Binding an exposed strand and its hydrophobic flanks on a DUF2283 protein

An exposed β-strand poses a double chemical problem: its backbone needs precisely placed hydrogen-bond partners, while the hydrophobic and charged side chains around it need a complementary surface. Here an 80-residue minibinder meets such a site on a DUF2283 domain-containing protein from the DPANN group.

Target sequence: MASSVLSSKSDNFLYDGRADTLYISRKKSGEKVAGSIEIANILIDITSEGRIVGIEINEVSEFLKNLNIDTNILNGIETASFSVFPKRNGVLYFFIEIKNPELHRKIPLPVITPENFNRQSSA

Starting binder: QRPGYKVLGVEEYMVNAAVLDKNGNIIGYEEVLVRVTYYKDEDDEEDDEELLKKKKKLVMEVLKKILGPKFKATPIFRPQ

Here is the predicted structure of the unmutated complex.
């Protein structure tokens, strides 16, 4: 479970540099995880109320590189959060927001993208 | 594993999932492997079979929203 609590606009998060895994949780006290969905390098936690409350990104440095995002943002993270909203095509769209002392980025996070499955083996 | 949870079941599916561009538009579909893990926490009082049934329903509804309107899941023969 994410243990980092920040002073503003942050979810709980944990970056494990050895595993290269970023976990972000907006789970509220008293909510319990009913199940997790793992698709490619992304794992999504869902509560018994049907809320999406956690996102885990494995190989997150490579994920950011593939999006041309400076991976230095993972050093000394001060805040991290995610948001989920429906698109008019009925698909859920995710993004995350990460801030460290030098960088602040809002990163679109479609769960399935050409970059995640590109035929060039760009992953 | 997750502290305070017991794994109630693990299922794998081949699903036809929407491929999104950077703006969230569907540009295609691709078969992907999806692994779903279901949990029992200490507050769950129902028996495991009934609990799993309820949690499958909840998770599958969310999965449909993630994968798009052409959602189609084919079980991989493992729960047997």
């Amino acid at each position: 479970m994410a243990s980092s609590v920040l002073s503003s606009k942050s979810d709980n998060f944990l970056y494990d540099g050895r595993a290269d895994t970023l976990y972000i949780s907006r789970k509220k006290s008293g909510e319990k995880v009913a199940g997790s969905i793992e698709i490619a390098n992304i794992l999504i936690d869902i509560t018994s109320e049907g809320r999406i409350v956690g996102i885990e990104i494995n190989e997150v440095s490579e994920f950011l590189k593939n999006l041309n995002i400076d991976t230095n943002i993972l050093n000394g993270i001060e805040t991290a959060s995610f948001s989920v909203f429906p698109k008019r095509n009925g698909v859920l769209y995710f993004f995350i927001e990460i801030k460290n002392p030098e960088l602040h980025r809002k990163i679109p996070l479609p769960v399935i993208t050409p970059e995640n499955f590109n035929r060039q083996s760009s992953a | 594993q997750r502290p305070g949870y017991k794994v109630l079941g693990v299922e794998e599916y081949m699903v036809n999932a929407a491929v999104l561009d950077k703006n969230g538009n569907i540009i295609g579909y691709e078969e992907v492997l999806v692994r779903v893990t279901y949990y029992k926490d200490e507050d769950d009082e129902e028996d495991d079979e009934e609990l799993l049934k309820k949690k499958k329903k909840l998770v599958m509804e969310v999965l449909k929203k993630i994968l798009g309107p052409k959602f189609k899941a084919t079980p991989i023969f493992r729960p047997q």

Every structure and outcome below is computed, and none is measured. At the start, the binder's second strand pairs with the backbone of target Ala34, Ser36 and Glu38. Its helix covers target Ile37, Ile46, Ile52 and Phe94, and its first strand runs past target Ile112. All swaps are in the binder, and each mutant builds on the best design so far.

1. Y5M/L20A/V34I changes Tyr5, which touches target Lys32 and Val33; Leu20, which lies against target Val91 and Pro110; and Val34, on target Ile39. The modelled interaction gets weaker. Met5 loses the hydrogen bond and packing with target Val33, Ala20 keeps only its backbone bond to target Ile112, and Ile34 preserves the old contact. Lost packing may contribute, but no single swap can be blamed.

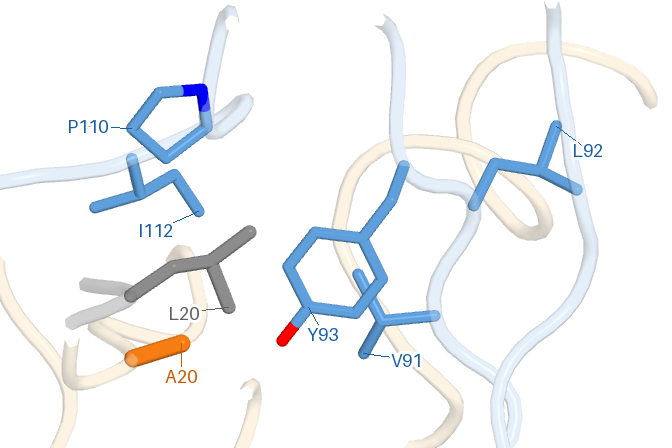
L20A, with the old side chain gray, the new one orange, and target residues including Val91, Pro110 and Ile112 blue. The close-ups each come from a single predicted structure, whose polar contacts are dashed; some don't hold up in repeat predictions, and the text doesn't count them.

2. L20M/V34H/Y39H revisits Leu20 and Val34 and replaces Tyr39, which covers target Val33, Ala34 and Gly35. The combination is predicted to be very harmful. Both histidines retain their predecessors' contacts, but Met20 loses the backbone bond to target Ile112, and binder Tyr5 lets go of the target. Polar histidines may suit these nonpolar surfaces poorly.

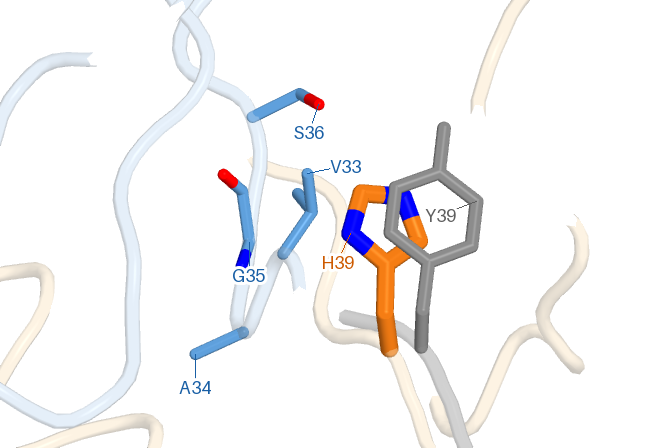
Y39H beside target Val33, Ala34, Gly35 and Ser36.

3. V36I/K55N/L58I alters Val36, which grazes target Ser36 and Ile37, and helix residues Lys55 and Leu58, on target Ala34 and Ser48 respectively. The modelled interaction gets stronger, and all three swaps are carried forward. Their own contacts change little, while binder Arg35 gains a salt bridge to target Glu38 and binder Arg2 reaches target Val33. The benefit may come from the way neighbouring residues settle.

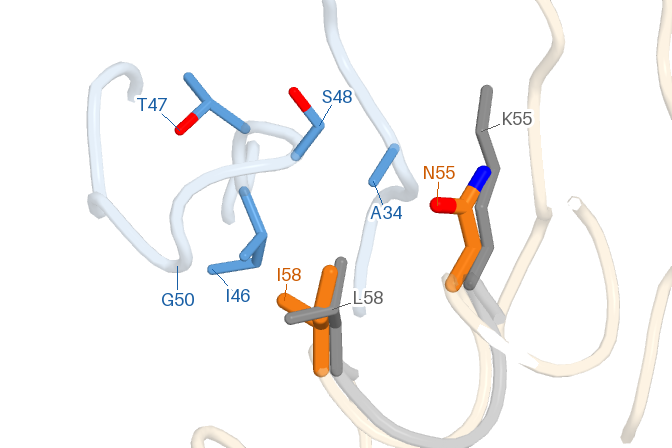
L58I and K55N with target Ala34, Ile46 and Ser48.

4. Y5R/Y38F/L63F replaces Tyr5, hydrogen-bonded to target Val33; Tyr38, which skims target Ala34 and Gly35; and Leu63, on target Ile37. The swaps are predicted to be harmless, without being helpful. The binder shifts, and Arg5 keeps the packing but loses the hydrogen bond, suggesting that this bond is dispensable. Both phenylalanines inherit the old contacts.

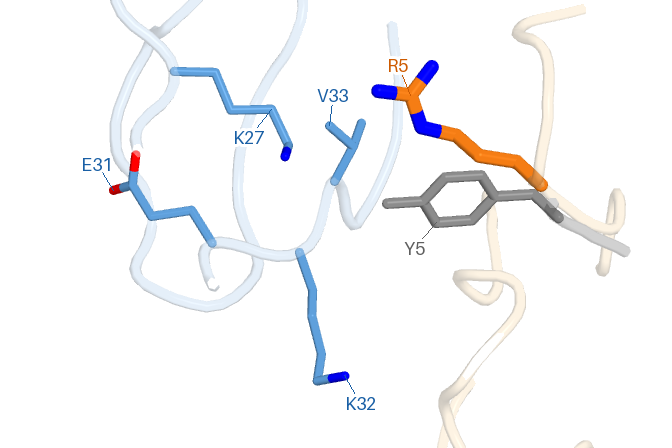
Y5R near target Glu31, Lys32 and Val33.

5. V19A/L20T/E31R changes Val19, on target Ile112 and Phe117; Leu20, on target Pro110 and bonded to Ile112; and Glu31, which has no lasting partner. The modelled interaction holds level. The binder repositions, and none of the new residues keeps a stable contact. The contacts do not explain why this costs so little.

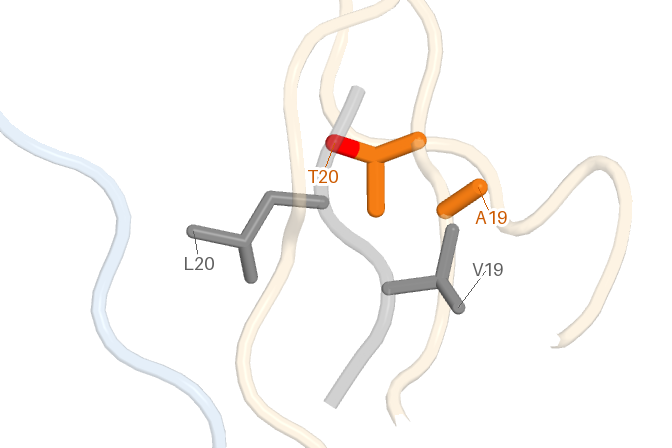
L20T and V19A, with the old binder overlaid on the new pose and no target residue near enough to draw.

6. L20W/E31V/P69S changes the same Leu20 and Glu31, plus Pro69, which rests on target Val91. Predicted binding is about the same. Trp20 trades the leucine's contacts for target Lys87 and Val91, Val31 brushes target Phe117, and Ser69 disengages. The large ring may make up for what is lost.

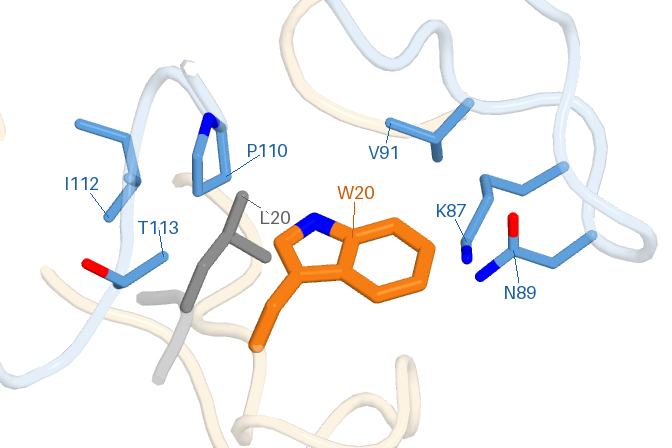
L20W among target Lys87, Val91, Pro110 and Ile112.

7. V19L/K22F/G28R replaces Val19, on target Ile112 and Phe117, along with Lys22 and Gly28, which only graze the target near Pro108 and Phe117. The predicted effect is neutral. Phe22 packs against target Leu67 and Pro108, Leu19 loosens, and Arg28 finds no partner. New aromatic packing plausibly offsets a looser first strand.

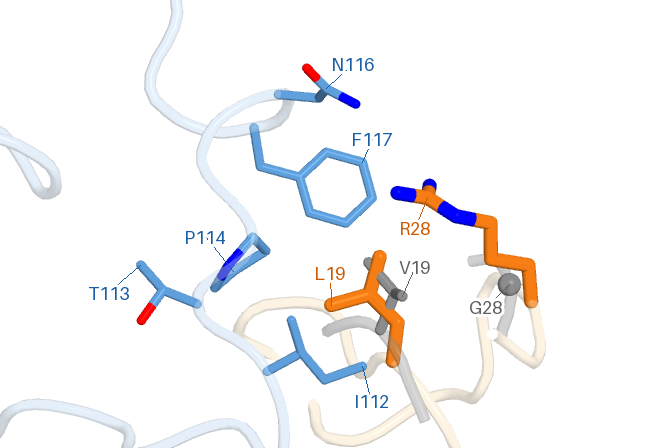
V19L and G28R with target Ile112, Thr113 and Phe117.

8. I26V/G28V/N55P alters Ile26, lightly touching target Asn89 and Val91; Gly28, near target Phe117; and Asn55, on target Ala34. The modelled interaction weakens. The binder shifts, neither valine engages, and Pro55 makes only glancing contact. Proline lacks a backbone NH and may disturb the helix, although the valines could also contribute.

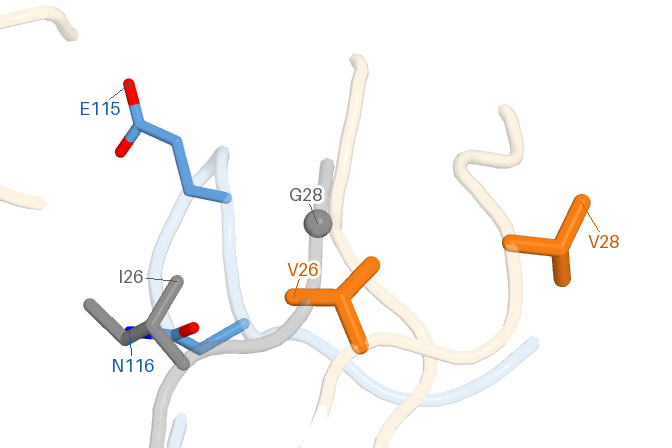
I26V and G28V near target Glu115 and Asn116, with the old binder overlaid on the new pose.

9. G9S/E30Q/F71G changes Glu30, which lies against target Phe117, and Gly9 and Phe71, which have no lasting target contact. The set is predicted to be helpful, and this mutant becomes the best design so far. Gln30 keeps the same partner. Elsewhere, binder Val32 and Ile36 gain packing on target Ile39 and Ile37, and the backbone of binder Asn23 bonds to target Lys87. The effect appears indirect, and no one swap can be credited.

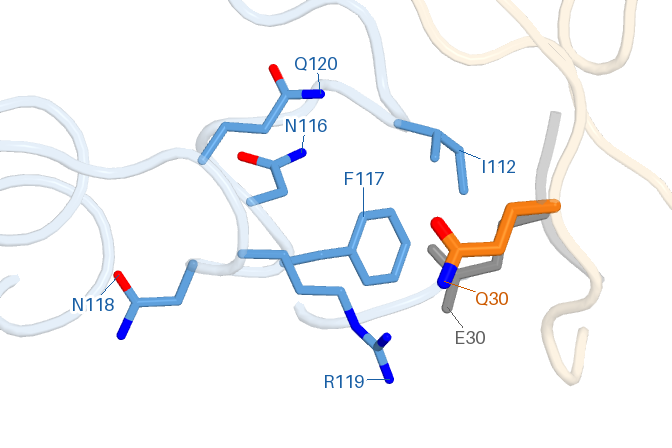
E30Q beside target Asn116, Phe117 and Asn118.

10. Q30E/I58N/P69G replaces Gln30, on target Phe117; Ile58, on target Ser48; and Pro69, which skims target Asn89. A weaker modelled interaction results. Asn58 adds a hydrogen bond to the backbone of target Ser48, but Glu30 and Gly69 disengage, and binder Leu20 loses contacts. The new bond may not repay the cost of stripping water from an amide.

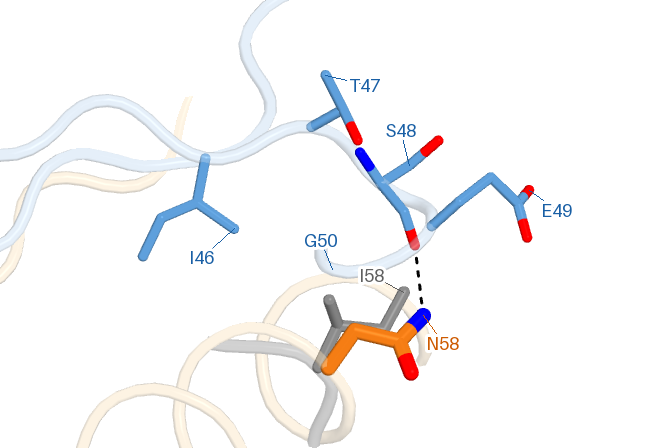
I58N next to target Thr47, Ser48 and Glu49.

11. A17Q/Y38W/L67I changes Ala17, on target Ile112; Tyr38, grazing target Ala34 and Gly35; and Leu67, grazing target Ile39. Little changes in predicted strength. Gln17 hydrogen-bonds to the backbone of target Val111 and Ile112, while binder Leu20 loses its bond there, so gain and loss may cancel. Trp38 stays peripheral and Ile67 loses touch.

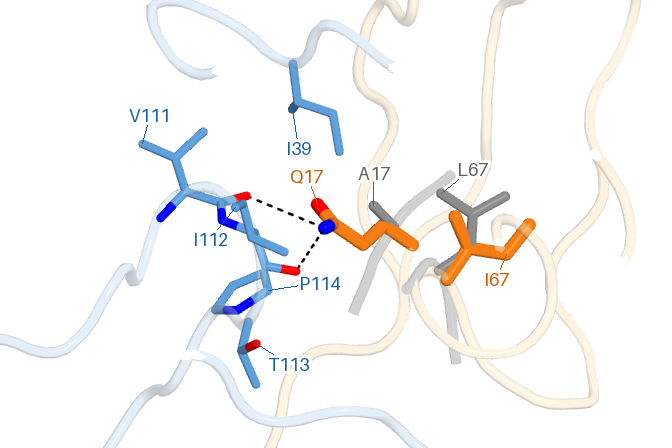
A17Q and L67I with target Ile39, Val111, Ile112 and Pro114.

12. Q30E/V59T/P69L alters Gln30 and Pro69, by target Phe117 and Asn89, and Val59, nestled among target Ala34, Ile37 and Ile46. The modelled interaction is essentially unchanged. Thr59 retains only target Ile37, and Glu30 and Leu69 lack partners. New helix contacts around target Gly50 may compensate. Evidently Q30E can be tolerated.

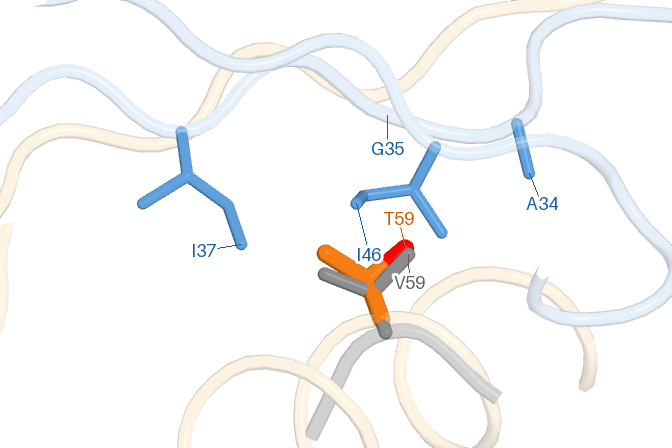
V59T among target Ala34, Ile37 and Ile46.

13. G24A/Q30N/K65L replaces Gln30, on target Phe117, and Gly24 and Lys65, whose backbones bond to target Asn89 and Leu92 respectively. These swaps are predicted to be harmless. Ala24 adds packing on target Lys87 and Tyr93, while Asn30 loses its contact. Both backbone bonds survive, presumably because they do not require the original side chains.

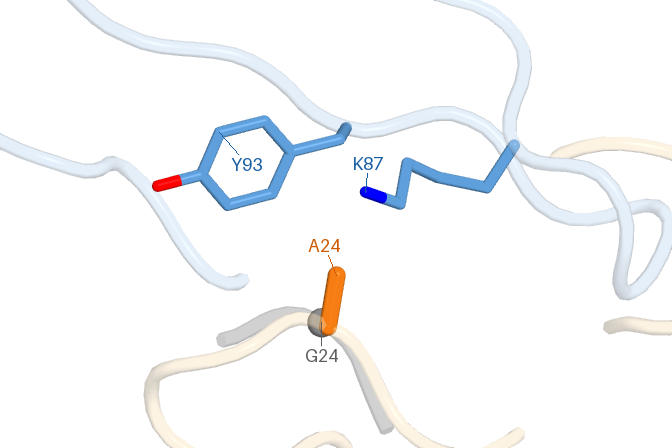
G24A beside target Lys87 and Tyr93.

14. Y38F/K53E/K64P changes Tyr38, at the fringe of target Ala34 and Gly35, and two helix lysines without stable target contacts. The modelled interaction gets neither stronger nor weaker. The new residues remain just as peripheral, which probably explains the tolerance, although proline is usually risky in a helix.

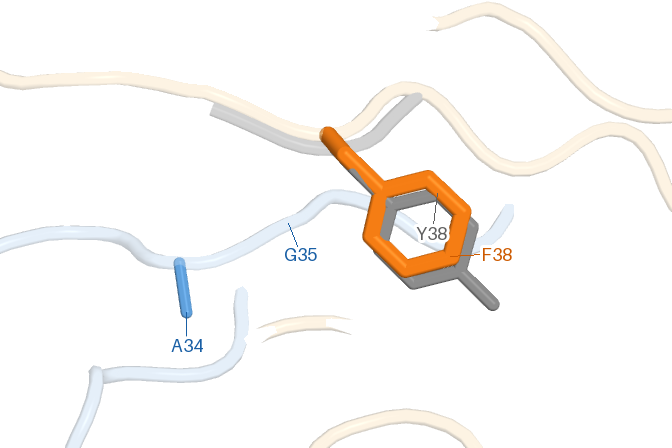
Y38F near target Ala34 and Gly35.

15. R2E/N25D/I66K replaces Arg2, which touches target Val33, hydrogen-bonds to Ser36 and forms a salt bridge with Asp45; Asn25, grazing target Asn89; and Ile66, on target Phe94 and Val111. The mutant is predicted to be harmful to binding. The binder shifts, Glu2 and Asp25 find no partners, and Lys66 moves to target Leu92. Both the charge reversal and a charge placed on a hydrophobic patch are plausible causes.

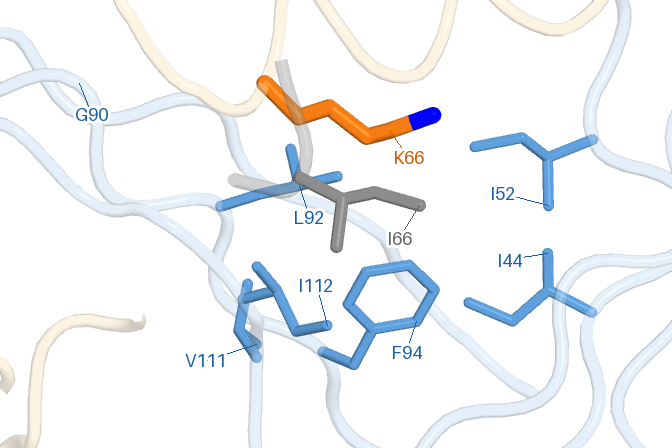
I66K with target Leu92, Phe94 and Val111.

16. R2K/I26R/Y38E changes the same Arg2, plus Ile26, on target Asn89, and the peripheral Tyr38. The modelled interaction gets weaker. Lys2 keeps the salt bridge and packing but loses the bond to target Ser36, Arg26 disengages, and binder Glu38 stays marginal. Positive charge alone may not replace arginine's hydrogen bonding, though the accompanying swaps cloud that inference.

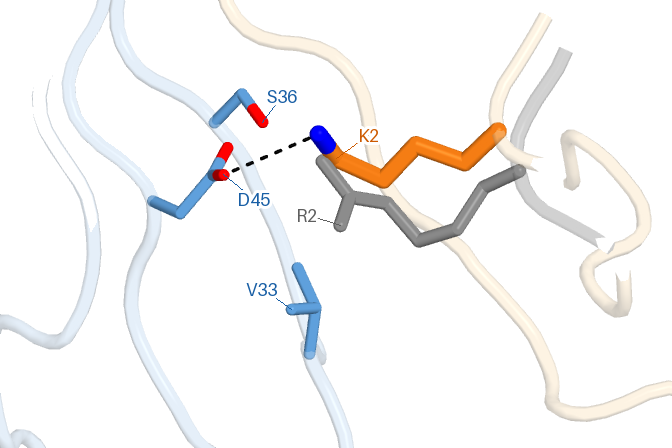
R2K beside target Val33, Ser36 and Asp45.

17. R2E/V59I/L63A alters Arg2, paired with target Asp45, and Val59 and Leu63, which both cover target Ile37. Together the swaps are predicted to be harmful. Glu2 sits close to the like-charged target Asp45, Ile59 adds contact with target Gly35, and Ala63 scarcely reaches target Ile37. Repulsion and lost hydrophobic cover are the likely costs.

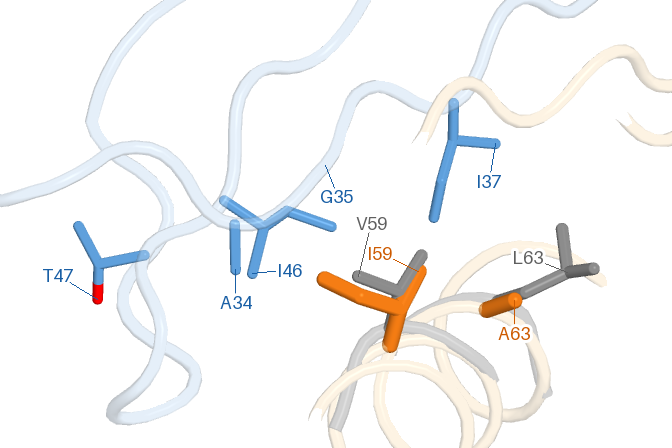
V59I and L63A with target Ala34, Gly35, Ile37 and Ile46.

The best design overall is mutant 9, which carries V36I/K55N/L58I and G9S/E30Q/F71G. Its modelled interaction is stronger than that of the starting binder, and its interface is predicted with confidence.

Final binder: QRPGYKVLSVEEYMVNAAVLDKNGNIIGYQEVLVRITYYKDEDDEEDDEELLKKNKKIVMEVLKKILGPKGKATPIFRPQ

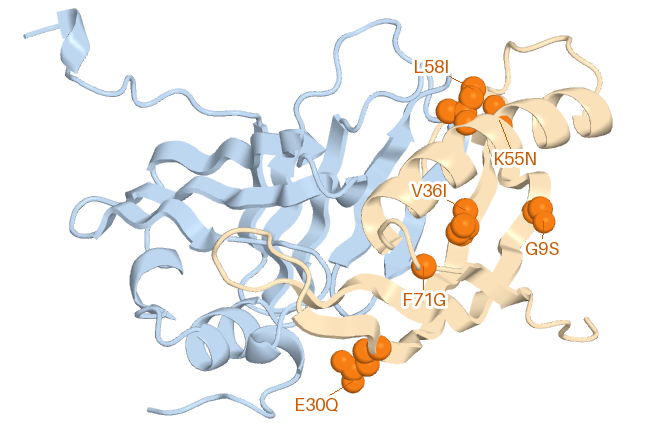
The final complex, with the target pale blue, the binder pale orange, and side chains that differ from the start as orange spheres.

The predictions favor a binder that pairs the backbone of Arg35, Thr37 and Tyr39 with the target's exposed strand and surrounds that pairing with nonpolar side chains. Binder Val32 and Val34 cover target Ile39, while binder Ile36, Ile58, Val59, Val62, Leu63 and Ile66 cover the surface around target Ile37, Ser48, Ile46 and Phe94. They also favor arginine at binder position 2, reaching target Ser36 and Asp45: every mutant that replaces it has weaker predicted binding, although none changes it alone.

Binder positions 19, 20, 30 and 38 accept varied side chains in at least some combinations. The predictions argue against an acid facing target Asp45, a charge at binder position 66, asparagine at 58, proline at 55, and histidines at 34 and 39 together, with each warning drawn from swaps made in groups.